Engineer: The target is protein TusB from Vibrio: MLHIIQSQQAIKKALFYIVSSDTILLIEDGVYCASQNHEFYQMVSGKNVFALAEDIDARGLRPYTGNDICCIDYSGFVDLTAKNIASMTWV

The starting antibody Fv, with its heavy chain (HC) and light chain (LC) each numbered sequentially, is: VH: EVQLVESGGGLVQPGGSLRLSCAASGFTFSSDNMNWVRQAPGKGLEWVANINTDGSTTYYVDSVRGRFTISRDNAKNSLYLQMNSLRAEDTAVYYCAREGWYSGVYPPRTFAYWGQGTLVTVSS VL: DIQMTQSPSTLSASVGDRVTITCRASQSINKNLAWYQQKPRKAPKLLIYKAKFLLSGVPSRFSGSGSGTEFTLTISSLQPDDFATYYCQQSYNNLLTFGGGTKVEIK

Folding the sequences together gives this model.
């Protein structure tokens, strides 16, 4: 399952439903969780985590993005959603 | 089309020096981290060095630290490896490898694009 | 540094066989593992990143799994084009390391 995380606080709600095989996509303010310095980074570290590069770059987060995070662009986002049977967006 | 073309390999005596070059085309060279990876004849792959987009940060495998220097010239779309105090164990094919975007994904510290390699032989 | 141990070093198989290659890390690398295929006198070709995600254009008979310290590459039905050497590579830290390789040969 694909979990799309739209805000920093949304990861807290989503974690209860995320299993080890699931994929996490961070978008909009959710990309702050991709920063190694962010308090919520530990919640995504070690999982199958992607972040939208446009949202990372817009917030100046590129230098702080953790090693576990794989950036994608909009074409990668479309491909990721097409490959997953189900997705859920967390606001 | 992404292309990476290495040059500067050859035969050199122990203690000698060589400078490898990698000419890049088909992508925005200044936006991607670059790497050198080597393979001794009949052996496995060994990562050698990394340089970030503006050259401000570099990393080296321990066996070459202090002897090899990775550098880049973004105006010339070129990556370099200066190899000093060469040893027999440095004998290998040296590959230029790009850490960058492939089909909408940026897998960090992973190499979708490689050059053809250039052979360095260190022998008496 | 993080040592990567591949097994087996050589594997003999027939076309149509299911092939499994194992890679172990000396410490947890989470899911930060890539798989490469290399044919003689050619540069390596990236197959899989982040332990399980296939690069675009890689045949679906390839799959990856694992997390932490133990990872596998599986070829569900070996094809003639798959006889090659396979390498794992950790992408966890700045001091990248490869496994020793697994040569897949025709039986």
């Amino acid at each position: 399952m694909l979990h799309i995380i739209q805000s920093q606080q949304a990861i807290k709600k989503a974690l209860f439903y995320i299993v080890s095989s699931d994929t996490i996509l961070l978008i909009e303010d959710g990309v702050y969780c991709a920063s190694q310095n962010h308090e919520f980074y530990q919640m995504v570290s070690g999982k199958n985590v992607f972040a939208l590069a446009e949202d990372i770059d817009a917030r100046g987060l590129r230098p702080y993005t953790g090693n576990d995070i794989c950036c994608i662009d909009y074409s990668g986002f479309v491909d990721l959603t097409a490959k997953n049977i189900a997705s859920m967006t967390w606001v | 089309e992404v292309q990476l073309v290495e040059s500067g390999g050859g035969l050199v005596q122990p203690g000698g020096s060589l400078r490898l070059s990698c000419a890049a085309s088909g992508f925005t060279f200044s936006s991607d981290n670059m790497n050198w990876v080597r393979q001794a004849p009949g052996k496995g792959l060994e990562w050698v060095a990394n340089i970030n987009t503006d050259g401000s940060t570099t990393y080296y495998v321990d066996s070459v630290r202090g002897r090899f220097t990775i550098s880049r010239d973004n105006a010339k779309n070129s990556l370099y490896l200066q190899m000093n105090s060469l040893r027999a164990e440095d004998t290998a094919v040296y590959y230029c490898a790009r850490e960058g975007w492939y089909s909408g994904v940026y897998p960090p510290r992973t190499f979708a694009y490689w050059g053809q390699g250039t052979l360095v032989t260190v022998s008496s | 540094d993080i040592q990567m141990t591949q097994s087996p070093s050589t594997l003999s198989a027939s076309v149509g066989d299911r092939v499994t290659i194992t890679c172990r890390a000396s410490q947890s690398i989470n899911k930060n593992l890539a798989w490469y295929q290399q044919k003689p006198r050619k540069a390596p070709k990236l197959l899989i990143y982040k332990a399980k995600f296939l690069l675009s254009g890689v045949p679906s008979r390839f799959s990856g799994s694992g997390s932490g310290t133990e990872f596998t590459l599986t070829i569900s039905s070996l094809q003639p084009d798959d006889f090659a050497t396979y390498y794992c590579q950790q992408s966890y830290n700045n001091l990248l390391t490869f496994g020793g390789g697994t040569k897949v040969e025709i039986k």

Analyst: Every structure and outcome here comes from prediction, with no binding measurements behind it.

Engineer: What does LC K50R, in CDR-L2, do?

Analyst: It is predicted to weaken binding sharply. In the parent, our best design so far, LC Lys50 hydrogen-bonds to the backbone of target Asp68. With arginine, the antibody cannot be placed reliably. The charge is unchanged, so the bulkier guanidinium group may fit poorly.

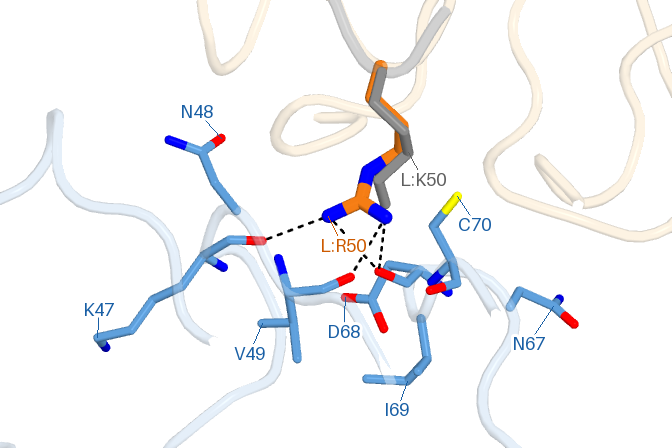
LC K50R near target Lys47 to Val49 and Asn67 to Cys70, with the old side chain gray, the new one orange and target residues blue. The close-ups each come from a single predicted structure, whose polar contacts are dashed; some don't hold up in repeat predictions, and the text doesn't count them.

Engineer: And HC P107Y, in CDR-H3?

Analyst: The modelled interface deteriorates. HC Pro107 only grazes target Cys70, and the tyrosine variant has no dependable binding mode. A large aromatic ring could crowd the loop or change its shape.

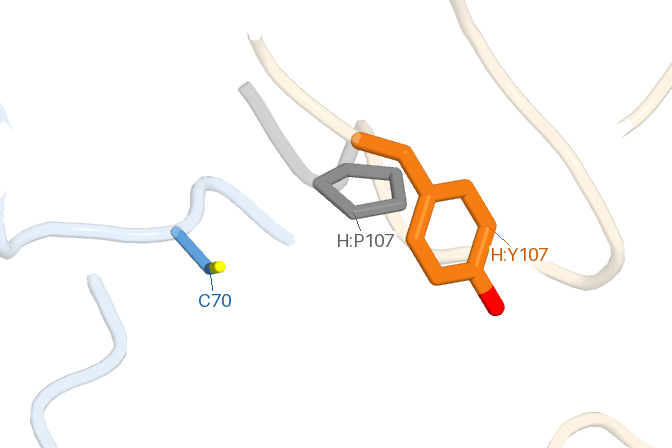
HC P107Y beside target Cys70.

Engineer: How does LC N32Y fare in CDR-L1?

Analyst: The calculation strongly disfavors it. LC Asn32 hydrogen-bonds to target Asp68, and with tyrosine the docking becomes uncertain. A compact amide probably reaches that partner in a way the longer, rigid side chain cannot.

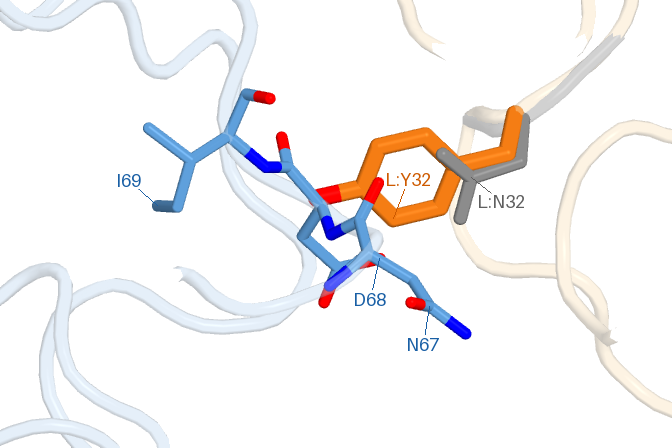
LC N32Y laid onto the parent's pose, with target Asn67, Asp68 and Ile69.

Engineer: What about HC D54Y, in CDR-H2?

Analyst: This swap is predicted to stabilize the complex, and the variant becomes the parent. Neither aspartate nor tyrosine makes a lasting contact with the target, and LC Asn30 even stops resting against target Asp68. The contacts don't explain the gain.

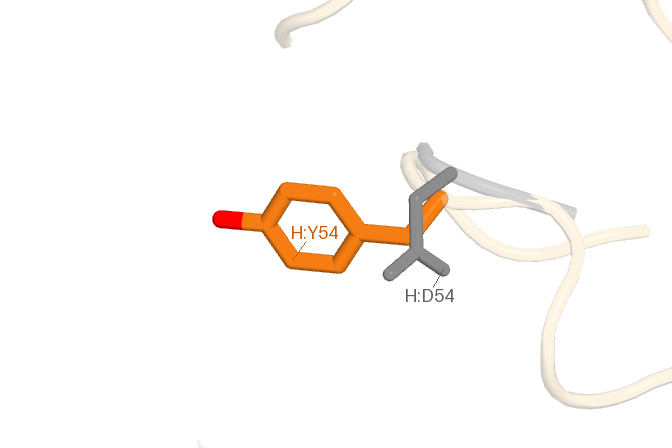
HC D54Y, with no target residue close enough to draw.

Engineer: With HC Tyr54 in place, what comes of HC Y102R in CDR-H3?

Analyst: Predicted binding diminishes greatly. HC Tyr102 has no consistent contact with the target, yet arginine leaves the antibody's position in doubt. Perhaps the ring supports the loop, or the added charge is unwelcome, but no lost contact accounts for it.

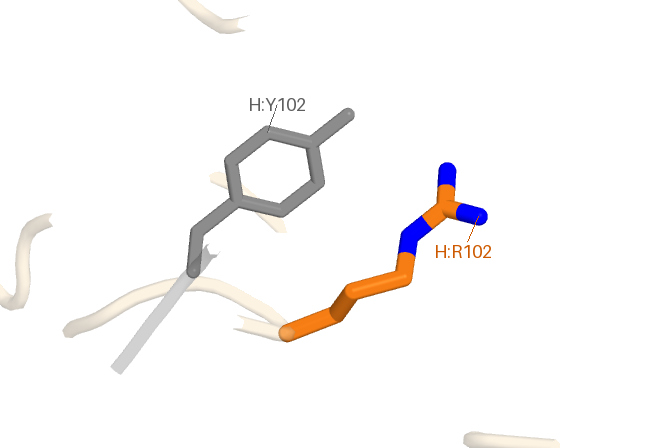
HC Y102R laid onto the parent's pose, with no target residue near enough to show.

Engineer: Further along that loop, what is the effect of HC V105G?

Analyst: It is predicted to destabilize the complex severely. HC Val105 lies against Ile72, on a target strand, and the glycine variant finds no trustworthy placement. Removing the side chain takes away that hydrophobic contact and probably loosens the loop too.

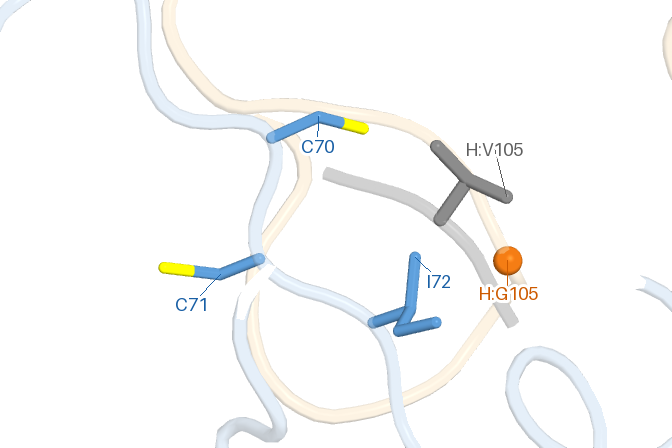
HC V105G with target Cys70, Cys71 and Ile72.

Engineer: How does HC P107Y do now that the parent carries HC Tyr54?

Analyst: Here the modelled interface deteriorates drastically. Proline's light touch on target Cys70 again gives way to an unresolved docking. Tyrosine seems a poor fit in both backgrounds.

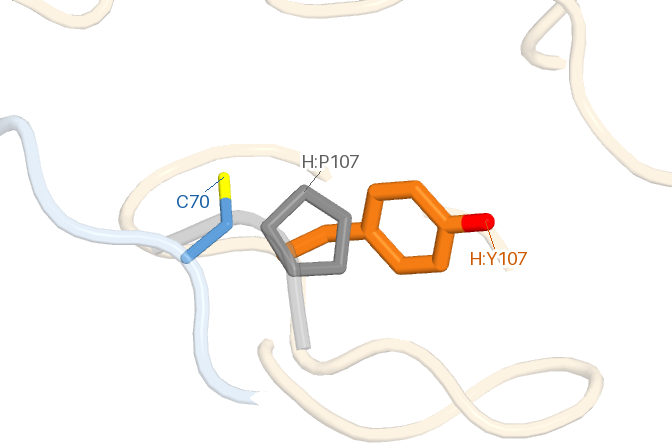
HC P107Y in the HC Tyr54 background, beside target Cys70.

Engineer: And its neighbor, with HC Y106L?

Analyst: That is heavily disfavored by the calculation. HC Tyr106 forms a backbone-to-backbone hydrogen bond with target Cys71, whereas leucine merely brushes Cys70 and Cys71. Leucine has the same backbone groups, so I infer that its side chain shifts the loop out of alignment with the target strand.

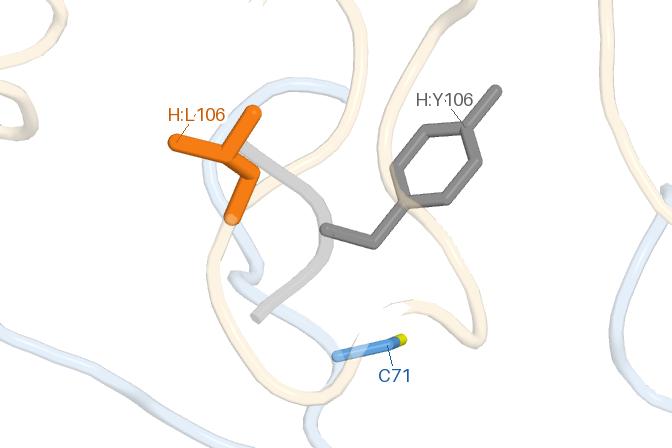
HC Y106L next to target Cys71.

Engineer: What happens with HC P107N?

Analyst: Predicted binding is about unchanged, and the parent stays. Asparagine gives up proline's faint contact with target Cys70. HC Trp101 also loses contact with target Cys71, HC Pro108 with Cys70, and LC Lys50 loses its bond to the Asp68 backbone. In exchange, LC Asn30 settles against target Asp68 and LC Lys31 against Lys47. Proline itself appears dispensable, which points to bulk as tyrosine's problem.

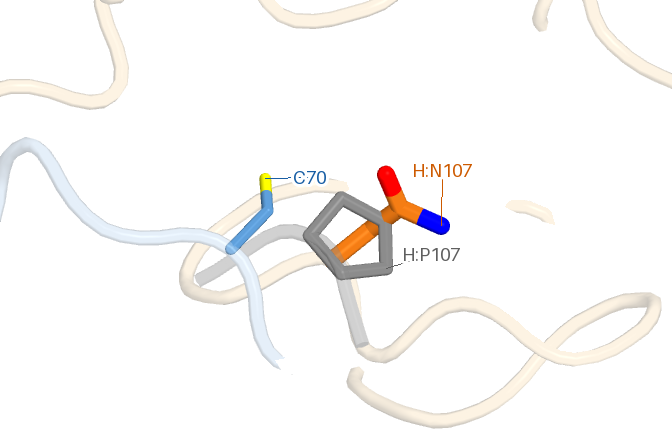
HC P107N near target Cys70.

Engineer: Back in CDR-L2, what does LC F53L do?

Analyst: The swap is predicted to weaken binding. LC Phe53 nestles against target Asn48 and Phe50, while leucine only skims Phe50. Nearby, LC Lys31 loses contact with target Asn48, framework LC Tyr49 with Phe50, and LC Lys52 loses its hydrogen bond to the Ser21 backbone. The broad, flat ring seems to seat this whole patch better than a smaller aliphatic group.

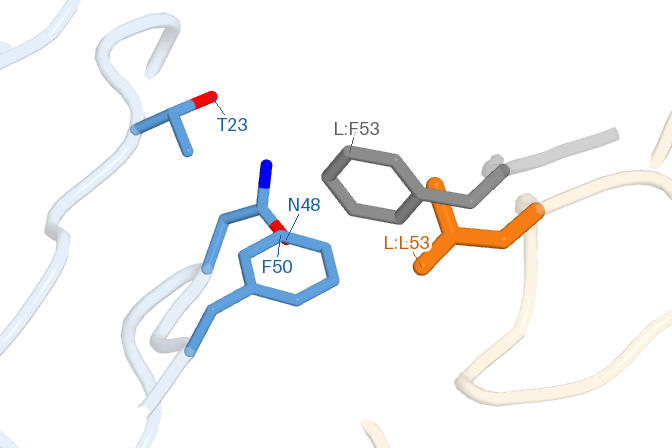
LC F53L with target Thr23, Asn48 and Phe50.

Engineer: How about LC N32R?

Analyst: The modelled interface deteriorates markedly. Asparagine's hydrogen bond to target Asp68 is gone. Arginine instead bonds to the backbone of target Asn67 and leans on Asn67 and Asp68, forming no salt bridge despite the opposite charge. Together with tyrosine, this suggests that the site needs a short polar side chain.

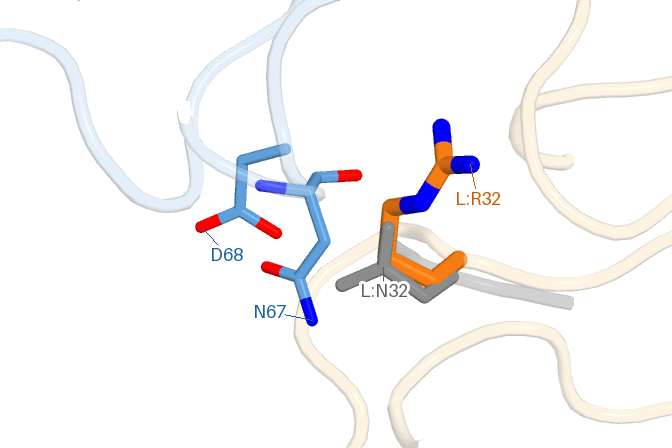
LC N32R beside target Asn67 and Asp68.

Engineer: And LC K50L?

Analyst: It is predicted to destabilize the complex. Leucine cannot replace lysine's hydrogen bond to the target Asp68 backbone, and makes only glancing contact with Asn67, Asp68 and Cys70. LC Asn30 also loses contact with target Gly46, LC Tyr49 with Phe50, and LC Lys52 its bond to Ser21. Given the arginine result, a slender hydrogen-bond donor seems to suit this spot best.

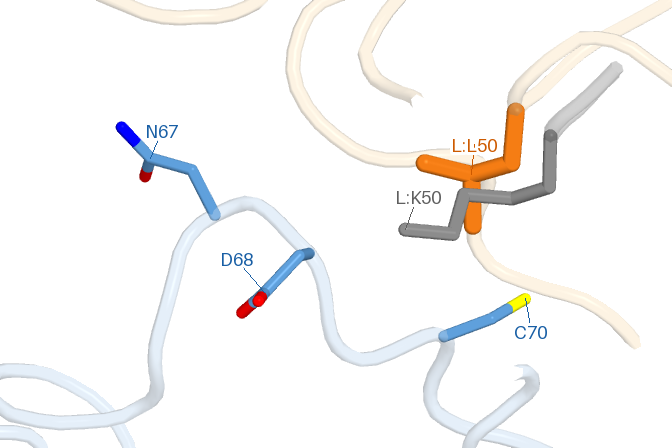
LC K50L with target Asn67, Asp68 and Cys70.

Engineer: In CDR-H3, what follows from HC G104L?

Analyst: A large drop in predicted binding. The backbone of HC Gly104 hydrogen-bonds to that of target Asp73, and with leucine no convincing arrangement emerges. Glycine probably allows a close approach or a backbone turn that leucine obstructs.

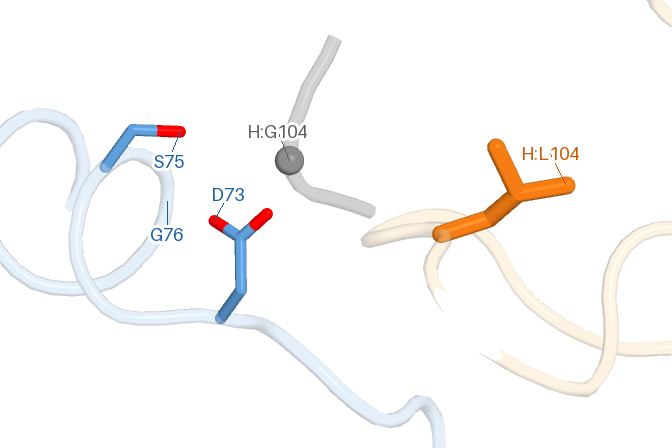
HC G104L laid onto the parent's pose, with target Asp73, Ser75 and Gly76.

Engineer: What does HC Y106D give?

Analyst: The modelled interface holds about level, so the parent is retained. Aspartate keeps the backbone hydrogen bond to target Cys71, sits against that residue and adds a salt bridge to Arg62, on a target helix. HC Pro107 also draws closer to target Cys70. The new charge pair brings no net gain, perhaps because it only offsets the missing ring. Comparing the three residues tried here, keeping the backbone bond seems to matter more than being aromatic.

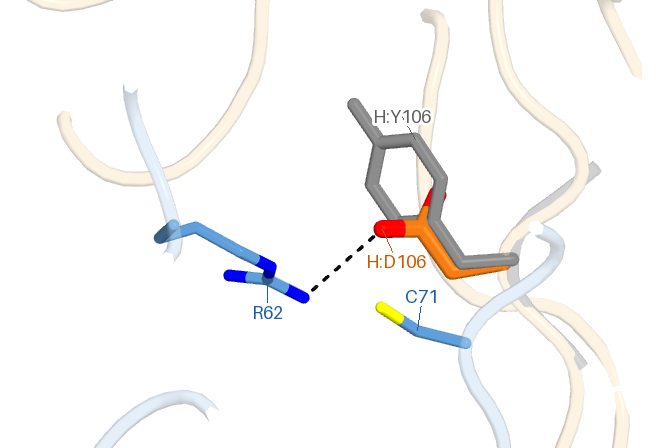
HC Y106D with target Arg62 and Cys71.

Engineer: And HC R109L, also in CDR-H3?

Analyst: It is predicted to boost binding, and this variant becomes the parent. Arginine and leucine both make only marginal contact with target Asn67. LC Lys50 loses its bond to the Asp68 backbone, now bonding to the backbone of target Asn67 and resting against Cys70. HC Pro108 lies against target Asn67, Ile69 and Cys70. The swap may let its neighbors settle differently, though the contacts at position 109 itself don't explain the gain.

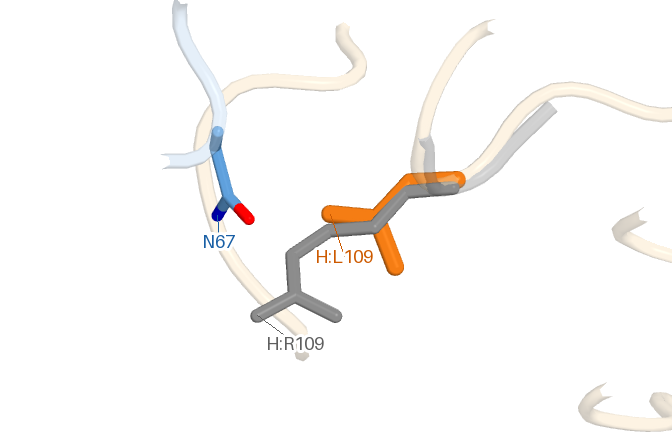
HC R109L near target Asn67.

Engineer: Which design comes out best overall?

Analyst: The one carrying HC D54Y+R109L. The calculation favors it by a wide margin over the start, although confidence in its interface is only moderate.

Its sequence is: VH: EVQLVESGGGLVQPGGSLRLSCAASGFTFSSDNMNWVRQAPGKGLEWVANINTYGSTTYYVDSVRGRFTISRDNAKNSLYLQMNSLRAEDTAVYYCAREGWYSGVYPPLTFAYWGQGTLVTVSS VL: DIQMTQSPSTLSASVGDRVTITCRASQSINKNLAWYQQKPRKAPKLLIYKAKFLLSGVPSRFSGSGSGTEFTLTISSLQPDDFATYYCQQSYNNLLTFGGGTKVEIK

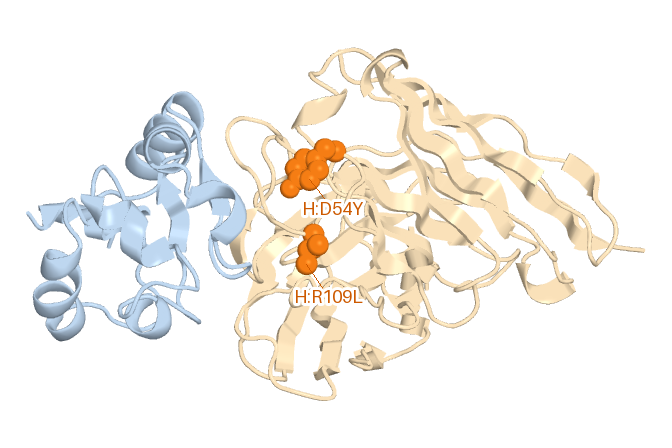
The final complex, with the target pale blue, the antibody pale orange and the side chains that differ from the start as orange spheres.

Engineer: So what does this target want from a binder?

Analyst: The predictions favor a CDR-H3 that runs along target Cys70 to Asp73, held by backbone hydrogen bonds from HC 104 and 106. That calls for glycine at 104, a hydrophobic side chain such as valine at 105, and a residue at 106 that preserves the pairing, as tyrosine and aspartate do. HC Trp101 and Pro108 add packing, though neither is varied here.

On the LC, they favor a short amide at 32 for target Asp68, lysine at 50 for the backbone around Asn67 and Asp68, and an aromatic ring at 53 against Asn48 and Phe50. Both gains replace a charged HC residue that has little or no target contact, with tyrosine at 54 and leucine at 109, for reasons that remain unclear.

The calculation disfavors bulk at HC 104, HC 107 and LC 32, and arginine at HC 102 or LC 50. It also disfavors stripping the side chain from HC 105, or putting leucine at HC 106, LC 50 or LC 53.